The binder covered a largely helical surface of the polyketide-8 synthase acyl carrier protein from Actinomycetes, where exposed leucine and isoleucine side chains lay among aspartates and glutamates.

Target sequence: MAEITDDIRERVKKIVCDILEVEPAELTETTVYTEEFGADSLAVIEILTALEDTLDVSIDQAEAPRMVSLAGIYDVLAEA

The binder was a 121-residue nanobody (VHH) with this starting sequence: QWQLVESGGGLVQAGGSLRLSCTASGFTLSSYYTGWYRQTAGNEREWVAFILSKDRLVYADSVEGRFTISRDNAKNTVYLQMNSLKPEDTAVYYCAAHSPYREGTPRIHYWGQGTPVTVSS

This is the structural model for those sequences.
Amino acid sequence: MAEITDDIRERVKKIVCDILEVEPAELTETTVYTEEFGADSLAVIEILTALEDTLDVSIDQAEAPRMVSLAGIYDVLAEA
Amino acid sequence: QWQLVESGGGLVQAGGSLRLSCTASGFTLSSYYTGWYRQTAGNEREWVAFILSKDRLVYADSVEGRFTISRDNAKNTVYLQMNSLKPEDTAVYYCAAHSPYREGTPRIHYWGQGTPVTVSS
């Protein structure tokens, strides 16, 4: 079981905020940004792709439905 | 001067096919995430198909299996092949290019003017 460090959590939040073009103060760990900000499924896949490139990991695209909040992303990354 | 120019829209009967083209000038299309959105009257624009990094092709659920996106780098052009068209595919189709995410670099977004597609029943 991979442990998600505070550094990784901060990097993930920055990537999500940058792609969604929202301020960090608007995004909590449980904010469902597809509902709160109207982010579409393309934005979720863009976040997935940016995380792969930035963190040098591989994420199955089938995980995209789980990656609609920071908490969901952390869960997916911990399972990798 | 940056520009995206769409073509290929028009009127077609349900079940028919159209091929949209979008040619970029002033930048190299393959350096960007490139694809298509569409917008119906009174609704927000929705994405349709995109080419992302490492040539990852993604499609909206509503069009998967019917639409195919491709790119010709020599012509700096992206295409959308639309088959088995339905009346609900009626929309203005917009070509778009978005810079890939890079930390510390502003995102760049280019948009075309749109090409209307009408699918009659």

Nothing was measured in a laboratory: all structures and effects were computational predictions. Each design was made from the running best. Mutated residues belong to the binder and their contact partners to the target, with numbering sequential along each chain rather than by an antibody scheme.

## Design 1: F50W, V58Y

In CDR2, F50 rested against target L42 and V58 against target I45. Once F50W and V58Y were introduced, the binder was predicted to bind more loosely, and the starting design was kept. W50 reached L42, I45 and E46, while Y58 lay against Q61, which lost its hydrogen bond from binder R56. The larger rings may have disturbed neighbouring interactions despite adding contacts.

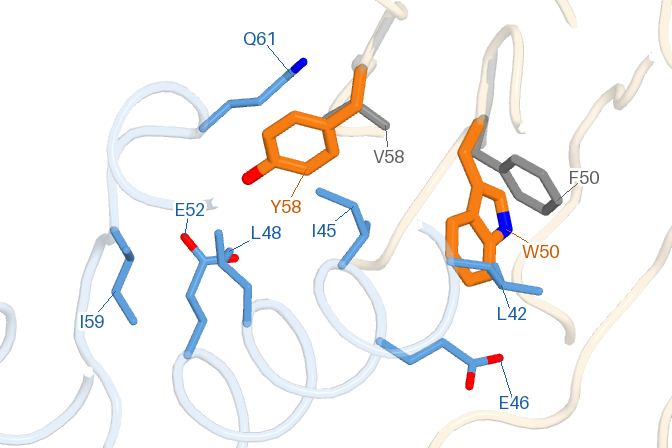
F50W and V58Y near target L42, I45, E46 and Q61, with the old binder laid onto the new pose, old side chains gray, new ones orange and target residues blue. Each close-up shows one of several predicted models, with close polar atoms joined by dashes; the text follows the consensus of the predictions, so the two can differ.

## Design 2: H98K

H98, in CDR3, had no stable contact with the target. H98K was a winner for predicted binding and became the running best. K98 formed a salt bridge with target E46, probably because lysine is longer than histidine and more reliably positive.

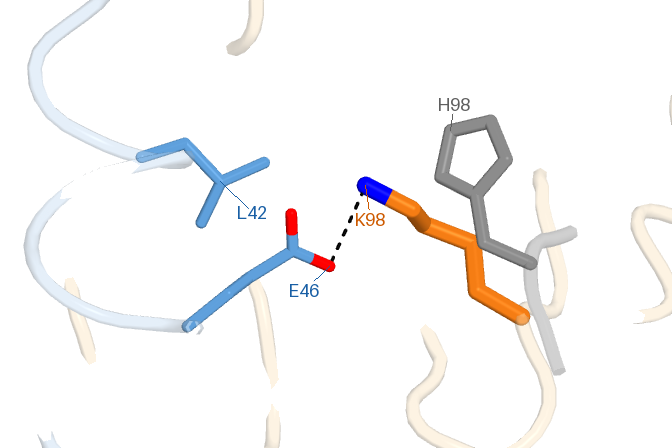
H98K with target L42 and E46.

## Design 3: Y33E, S53H, T105R

Y33 in CDR1 touched target T49, S53 in CDR2 hydrogen-bonded to target D53, and T105 in CDR3 had no lasting partner. With Y33E, S53H and T105R, the modelled hold on the target was essentially unchanged, and the mutations were not retained. H53 kept the hydrogen bond, while E33 placed a negative charge near E46. A new salt bridge from binder K54 to target D53 may have offset that repulsion.

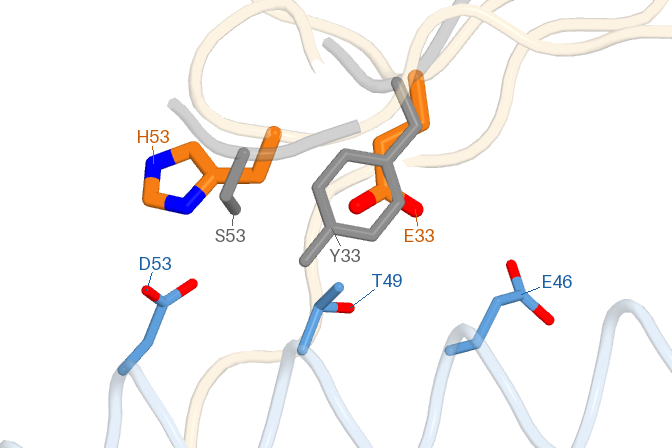
Y33E and S53H with target E46, T49 and D53.

## Design 4: Y33H, H109V

Y33 lay against target T49, whereas H109 in CDR3 made no persistent contact. With Y33H and H109V, the binder was predicted to hold the target more firmly, and both were carried forward. H33 only grazed E46 and T49, V109 found no partner, and binder framework residue W47 gained contact with D40. These small changes did not clearly explain the gain.

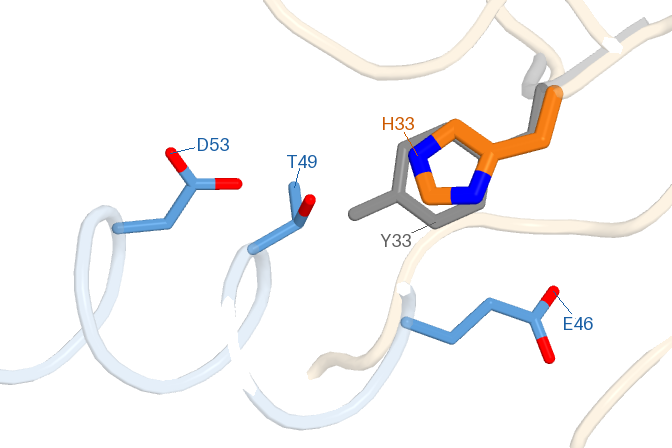
Y33H with target E46, T49 and D53.

## Design 5: F50L, S53A

F50 contacted target L42, and S53 hydrogen-bonded to target D53. Once F50L and S53A were in place, computed binding was looser, so both were dropped. L50 still met L42, but A53 lost the hydrogen bond, and binder R56 lost its own to T49. Removal of either the aromatic ring or the hydroxyl could have been responsible.

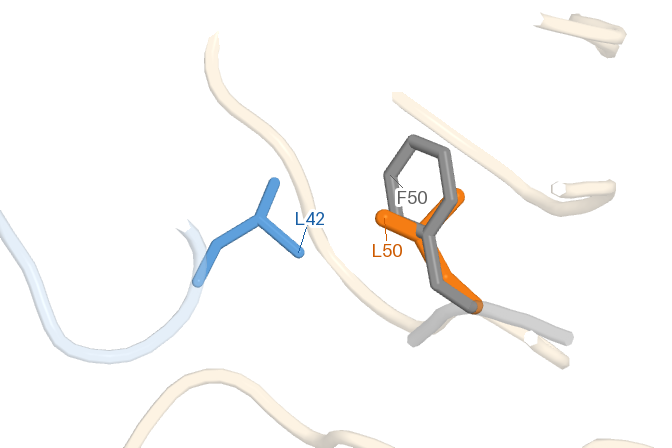
F50L with target L42.

## Design 6: F50Y, L57W

F50 sat against target L42, and L57 in CDR2 brushed target Q61. The F50Y and L57W pair was a loser for predicted binding and was set aside. Y50 stayed on L42, W57 had no stable partner, and binder W47 lost contact with D40. The added bulk apparently offered little, though the contacts did not identify which mutation was costly.

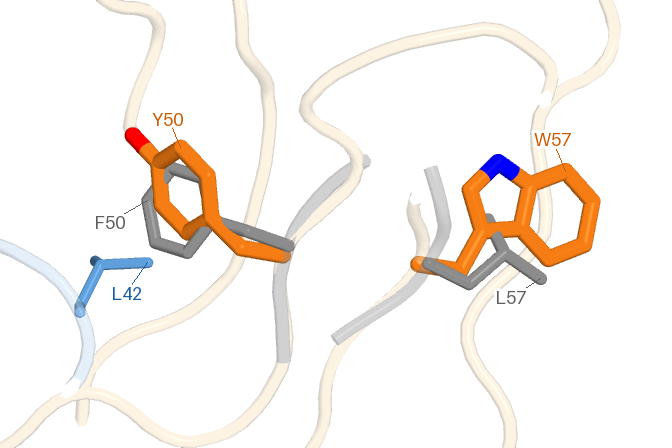
F50Y and L57W with target L42.

## Design 7: L57S, R107H

L57 lightly touched target Q61, and R107 in CDR3 formed a salt bridge with target E46. With L57S and R107H, the predicted hold stayed about the same, and the running best stood. S57 still brushed Q61, while H107 gave up the salt bridge and only grazed E21. Binder K98 may have provided enough positive charge near E46 in this background.

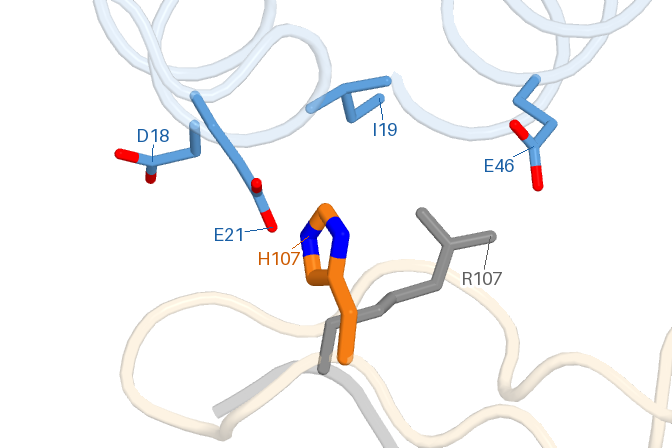
R107H with target D18, I19, E21 and E46.

## Design 8: Y101T, I108T, V109H

In CDR3, Y101 lay across target I15, D18, I19 and A50 and hydrogen-bonded to D18, while I108 and V109 had no regular partners. With Y101T, I108T and the reversion V109H, the binder held the target more firmly in the model, giving a new running best.

T101 only skimmed D18 and I19, but the restored H109 hydrogen-bonded to E21. Binder H33 gained a hydrogen bond to E46, and binder W47 reached I45. Removing the large ring may have let the loops settle differently, although no mutation could be credited individually.

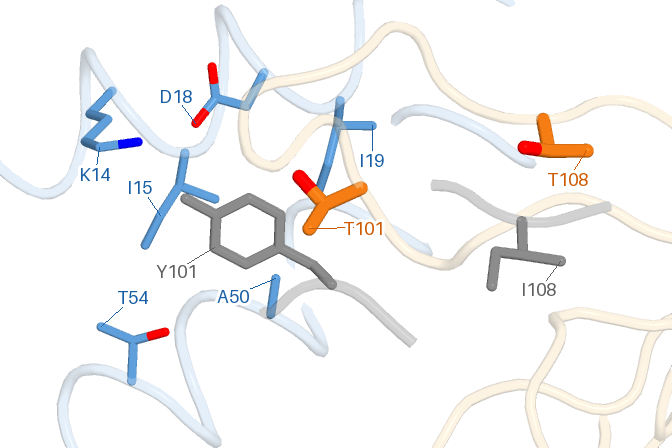
Y101T and I108T with target I15, D18, I19 and A50.

## Design 9: L52T, S53D

In CDR2, L52 now rested on target E46, and S53 made slight contact with target D53. Once L52T and S53D were introduced, the binder was predicted to bind far more loosely, and neither was kept. The pose shifted, T52 scarcely reached I45 and T49, and binder D53 sat near target D53. Lost packing and charge repulsion were both plausible causes.

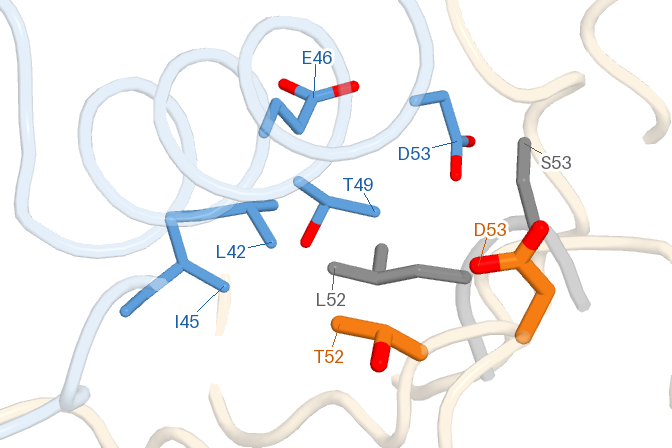
L52T and S53D with target I45, E46, T49 and D53.

## Design 10: S53R, T101H, P106V

All three original residues made only glancing contacts: S53 with target D53, T101 with D18 and I19, and P106 in CDR3 with E21. Together, S53R, T101H and P106V lost heavily in predicted binding and were discarded. R53 formed a salt bridge with D53, and H101 recovered the former tyrosine's contacts. However, the hydrogen bond from binder H33 to E46 disappeared, as did the packing of L52 on E46 and W47 on I45. A ring at position 101 may have competed with these central contacts.

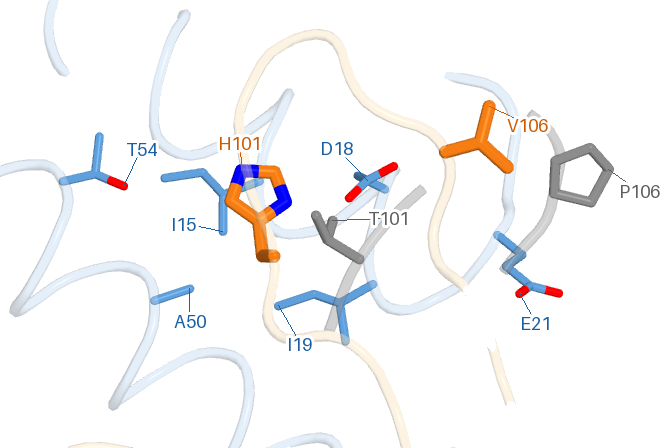
T101H and P106V with target I15, D18, I19, E21 and A50.

## Design 11: L52G, P106L

L52 leaned on target E46, and P106 grazed target E21. With L52G and P106L, the predicted hold loosened greatly, and the running best was retained. The binder could not be placed reliably, so new contacts could not be assigned. Loss of the L52 side chain was a possible cause.

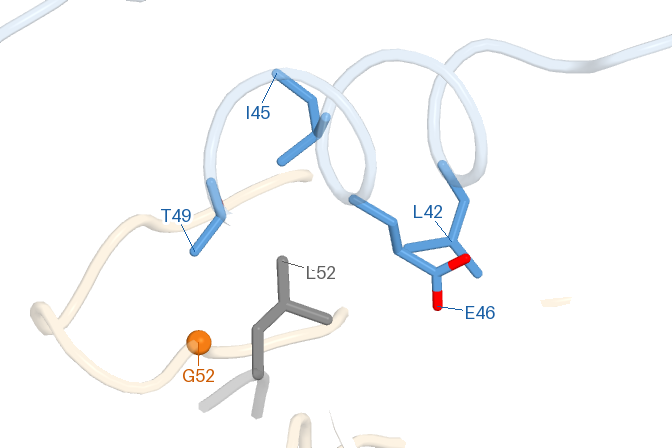
L52G with target L42, I45, E46 and T49.

## Design 12: F50L, R56Q

F50 touched target L42, while R56 in CDR2 lay along target T49 and formed salt bridges with E52 and D53. With F50L and R56Q, the binder was expected to hold the target far less firmly, and the pair was rejected. No trustworthy pose emerged. Neutral glutamine cannot form salt bridges, which may have mattered, but F50L had also appeared in an earlier unfavorable design.

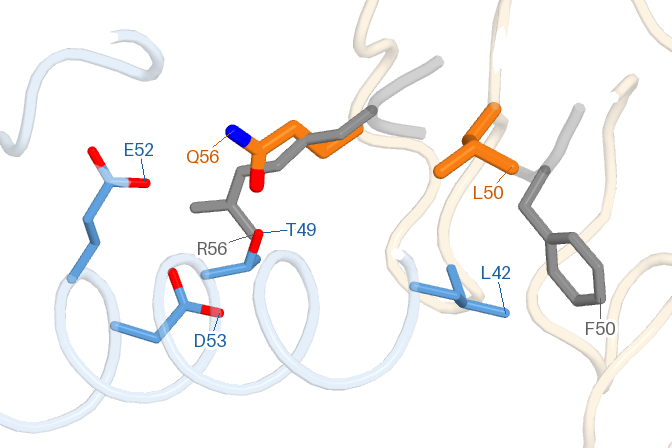
R56Q and F50L with target L42, T49, E52 and D53.

## Design 13: L52V, R56W, R102S

L52 contacted target E46, and R56 paired with target E52 and D53. R102 in CDR3 engaged target D18 through a salt bridge and a backbone-to-backbone hydrogen bond, lay against D18 and E21, and hydrogen-bonded to the V22 backbone. Once L52V, R56W and R102S were made, modelled binding was far looser, and none was carried forward.

In a shifted pose, V52 met I45 and T49, while W56 spread over I45, L48, T49 and Q61, hydrogen-bonding to the last. S102 hardly reached D18, and binder K54 lost its salt bridge to D53. The new packing apparently could not replace the charge pairs.

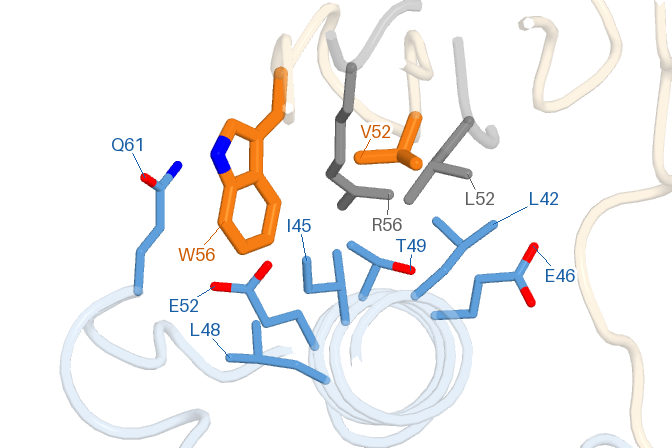
R56W and L52V with target I45, L48, T49, E52 and Q61.

## Design 14: R102Y

R102 linked the binder to target D18, E21 and V22. R102Y alone was a loser for computed binding, so arginine stayed. Y102 made only marginal contact with D18, and binder R56 lost its salt bridge to D53. This acidic patch probably suited arginine's charge and hydrogen-bond donors better than a neutral ring.

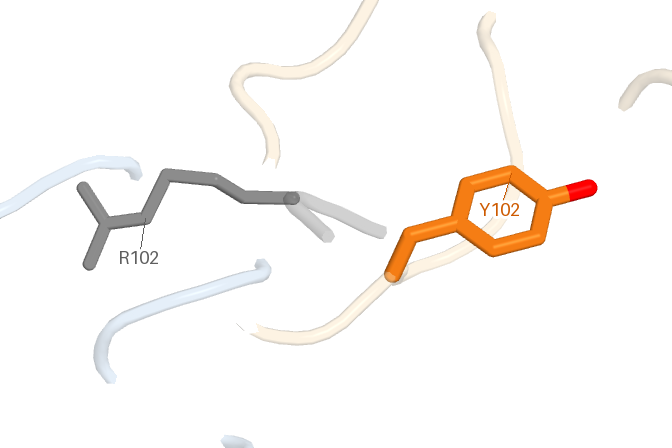
R102Y with the old binder laid onto the new pose and no target residue close enough to be drawn.

## Design 15: R107S

In the running best, R107 formed a salt bridge with target E46, lay against I19 and E21, and hydrogen-bonded to the I19 backbone, while its own backbone bonded to E21. With R107S, the modelled hold loosened sharply, and the mutation was dropped. S107 had no stable partner, the pose moved, and binder H33 lost E46. Because R107H had been tolerated in design 7, either the arginine had since become more important or histidine preserved something that serine could not.

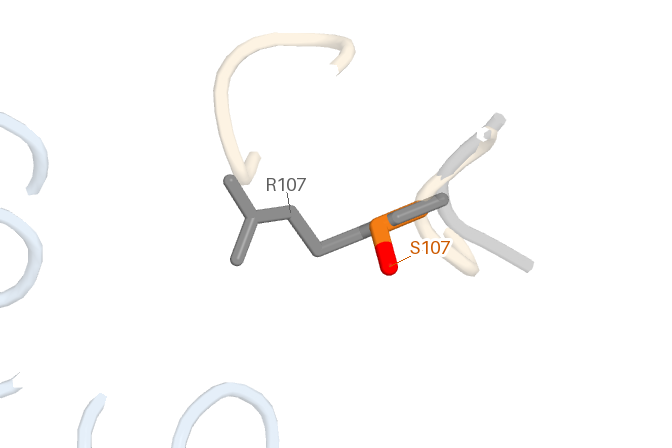
R107S with the old binder laid onto the new pose and no target residue near enough to be drawn.

## Design 16: H33Q, R56S, P106D

H33 touched and hydrogen-bonded to target E46, R56 engaged target T49, E52 and D53, and P106 brushed target E21. With H33Q, R56S and P106D, the binder was predicted to hold the target less firmly, leaving the running best in place. Q33 only grazed E46, S56 had no lasting contact, and D106 brought a negative charge near E21. Each mutation plausibly worsened the match to the acidic surface.

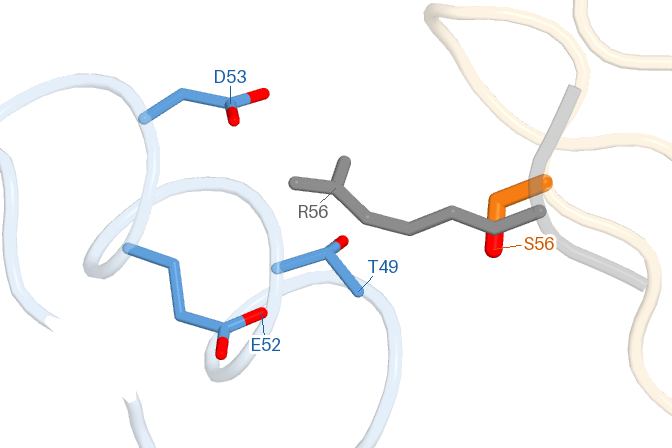
R56S with target T49, E52 and D53.

## Design 17: L52G

L52, which rested against target E46, was mutated alone. Once L52G was introduced, predicted binding was far looser, and leucine was kept. G52 made no persistent contact and the pose shifted, breaking hydrogen bonds from binder H33 to E46 and from binder W47 to S41. Leucine probably helped seat the binder on the helix, and glycine may also have made CDR2 more flexible.

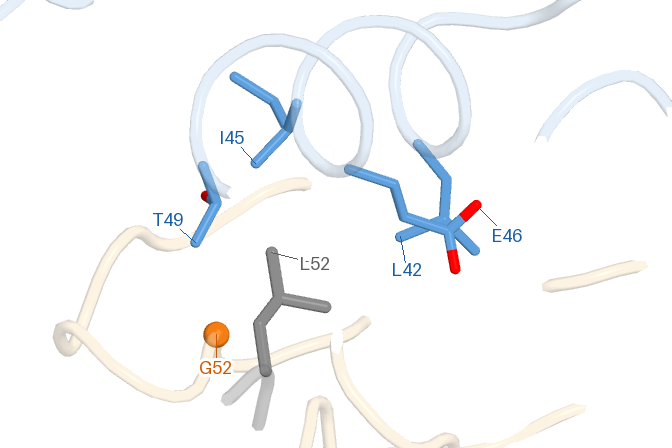
L52G beside target L42, I45, E46 and T49.

## Final design and interface preferences

Design 8 was the overall best, with a confidently modelled interface and far better predicted binding than the start. It carried Y33H, H98K, Y101T and I108T, position 109 having returned to histidine.

Final sequence: QWQLVESGGGLVQAGGSLRLSCTASGFTLSSYHTGWYRQTAGNEREWVAFILSKDRLVYADSVEGRFTISRDNAKNTVYLQMNSLKPEDTAVYYCAAKSPTREGTPRTHYWGQGTPVTVSS

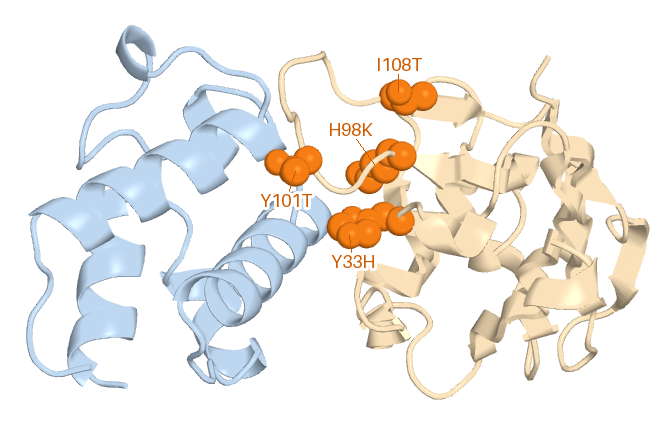
The final complex, with the target pale blue, the binder pale orange and side chains that differ from the start as orange spheres.

The predictions favored positive and hydrogen-bonding side chains around a compact hydrophobic centre. In that centre, binder W47 and F50 covered target L42, W47 also met S41 and I45, and L52 rested on E46. Around it, binder H33, K98 and R107 converged on target E46, and binder K54 and R56 paired with the acidic patch at target E52 and D53. Binder R102, R107 and H109 engaged the target stretch from D18 to V22.

Single mutations supported leucine at 52, lysine at 98 and arginine at 102 and 107. Support for histidine at 33, phenylalanine at 50, arginine at 56 and a small residue at 101 came only from combined mutations and was less certain. The predictions argued against shrinking L52, removing the interface arginines from the final design, or adding bulk merely to gain contacts. No design that placed a new acidic side chain beside a target carboxylate improved predicted binding.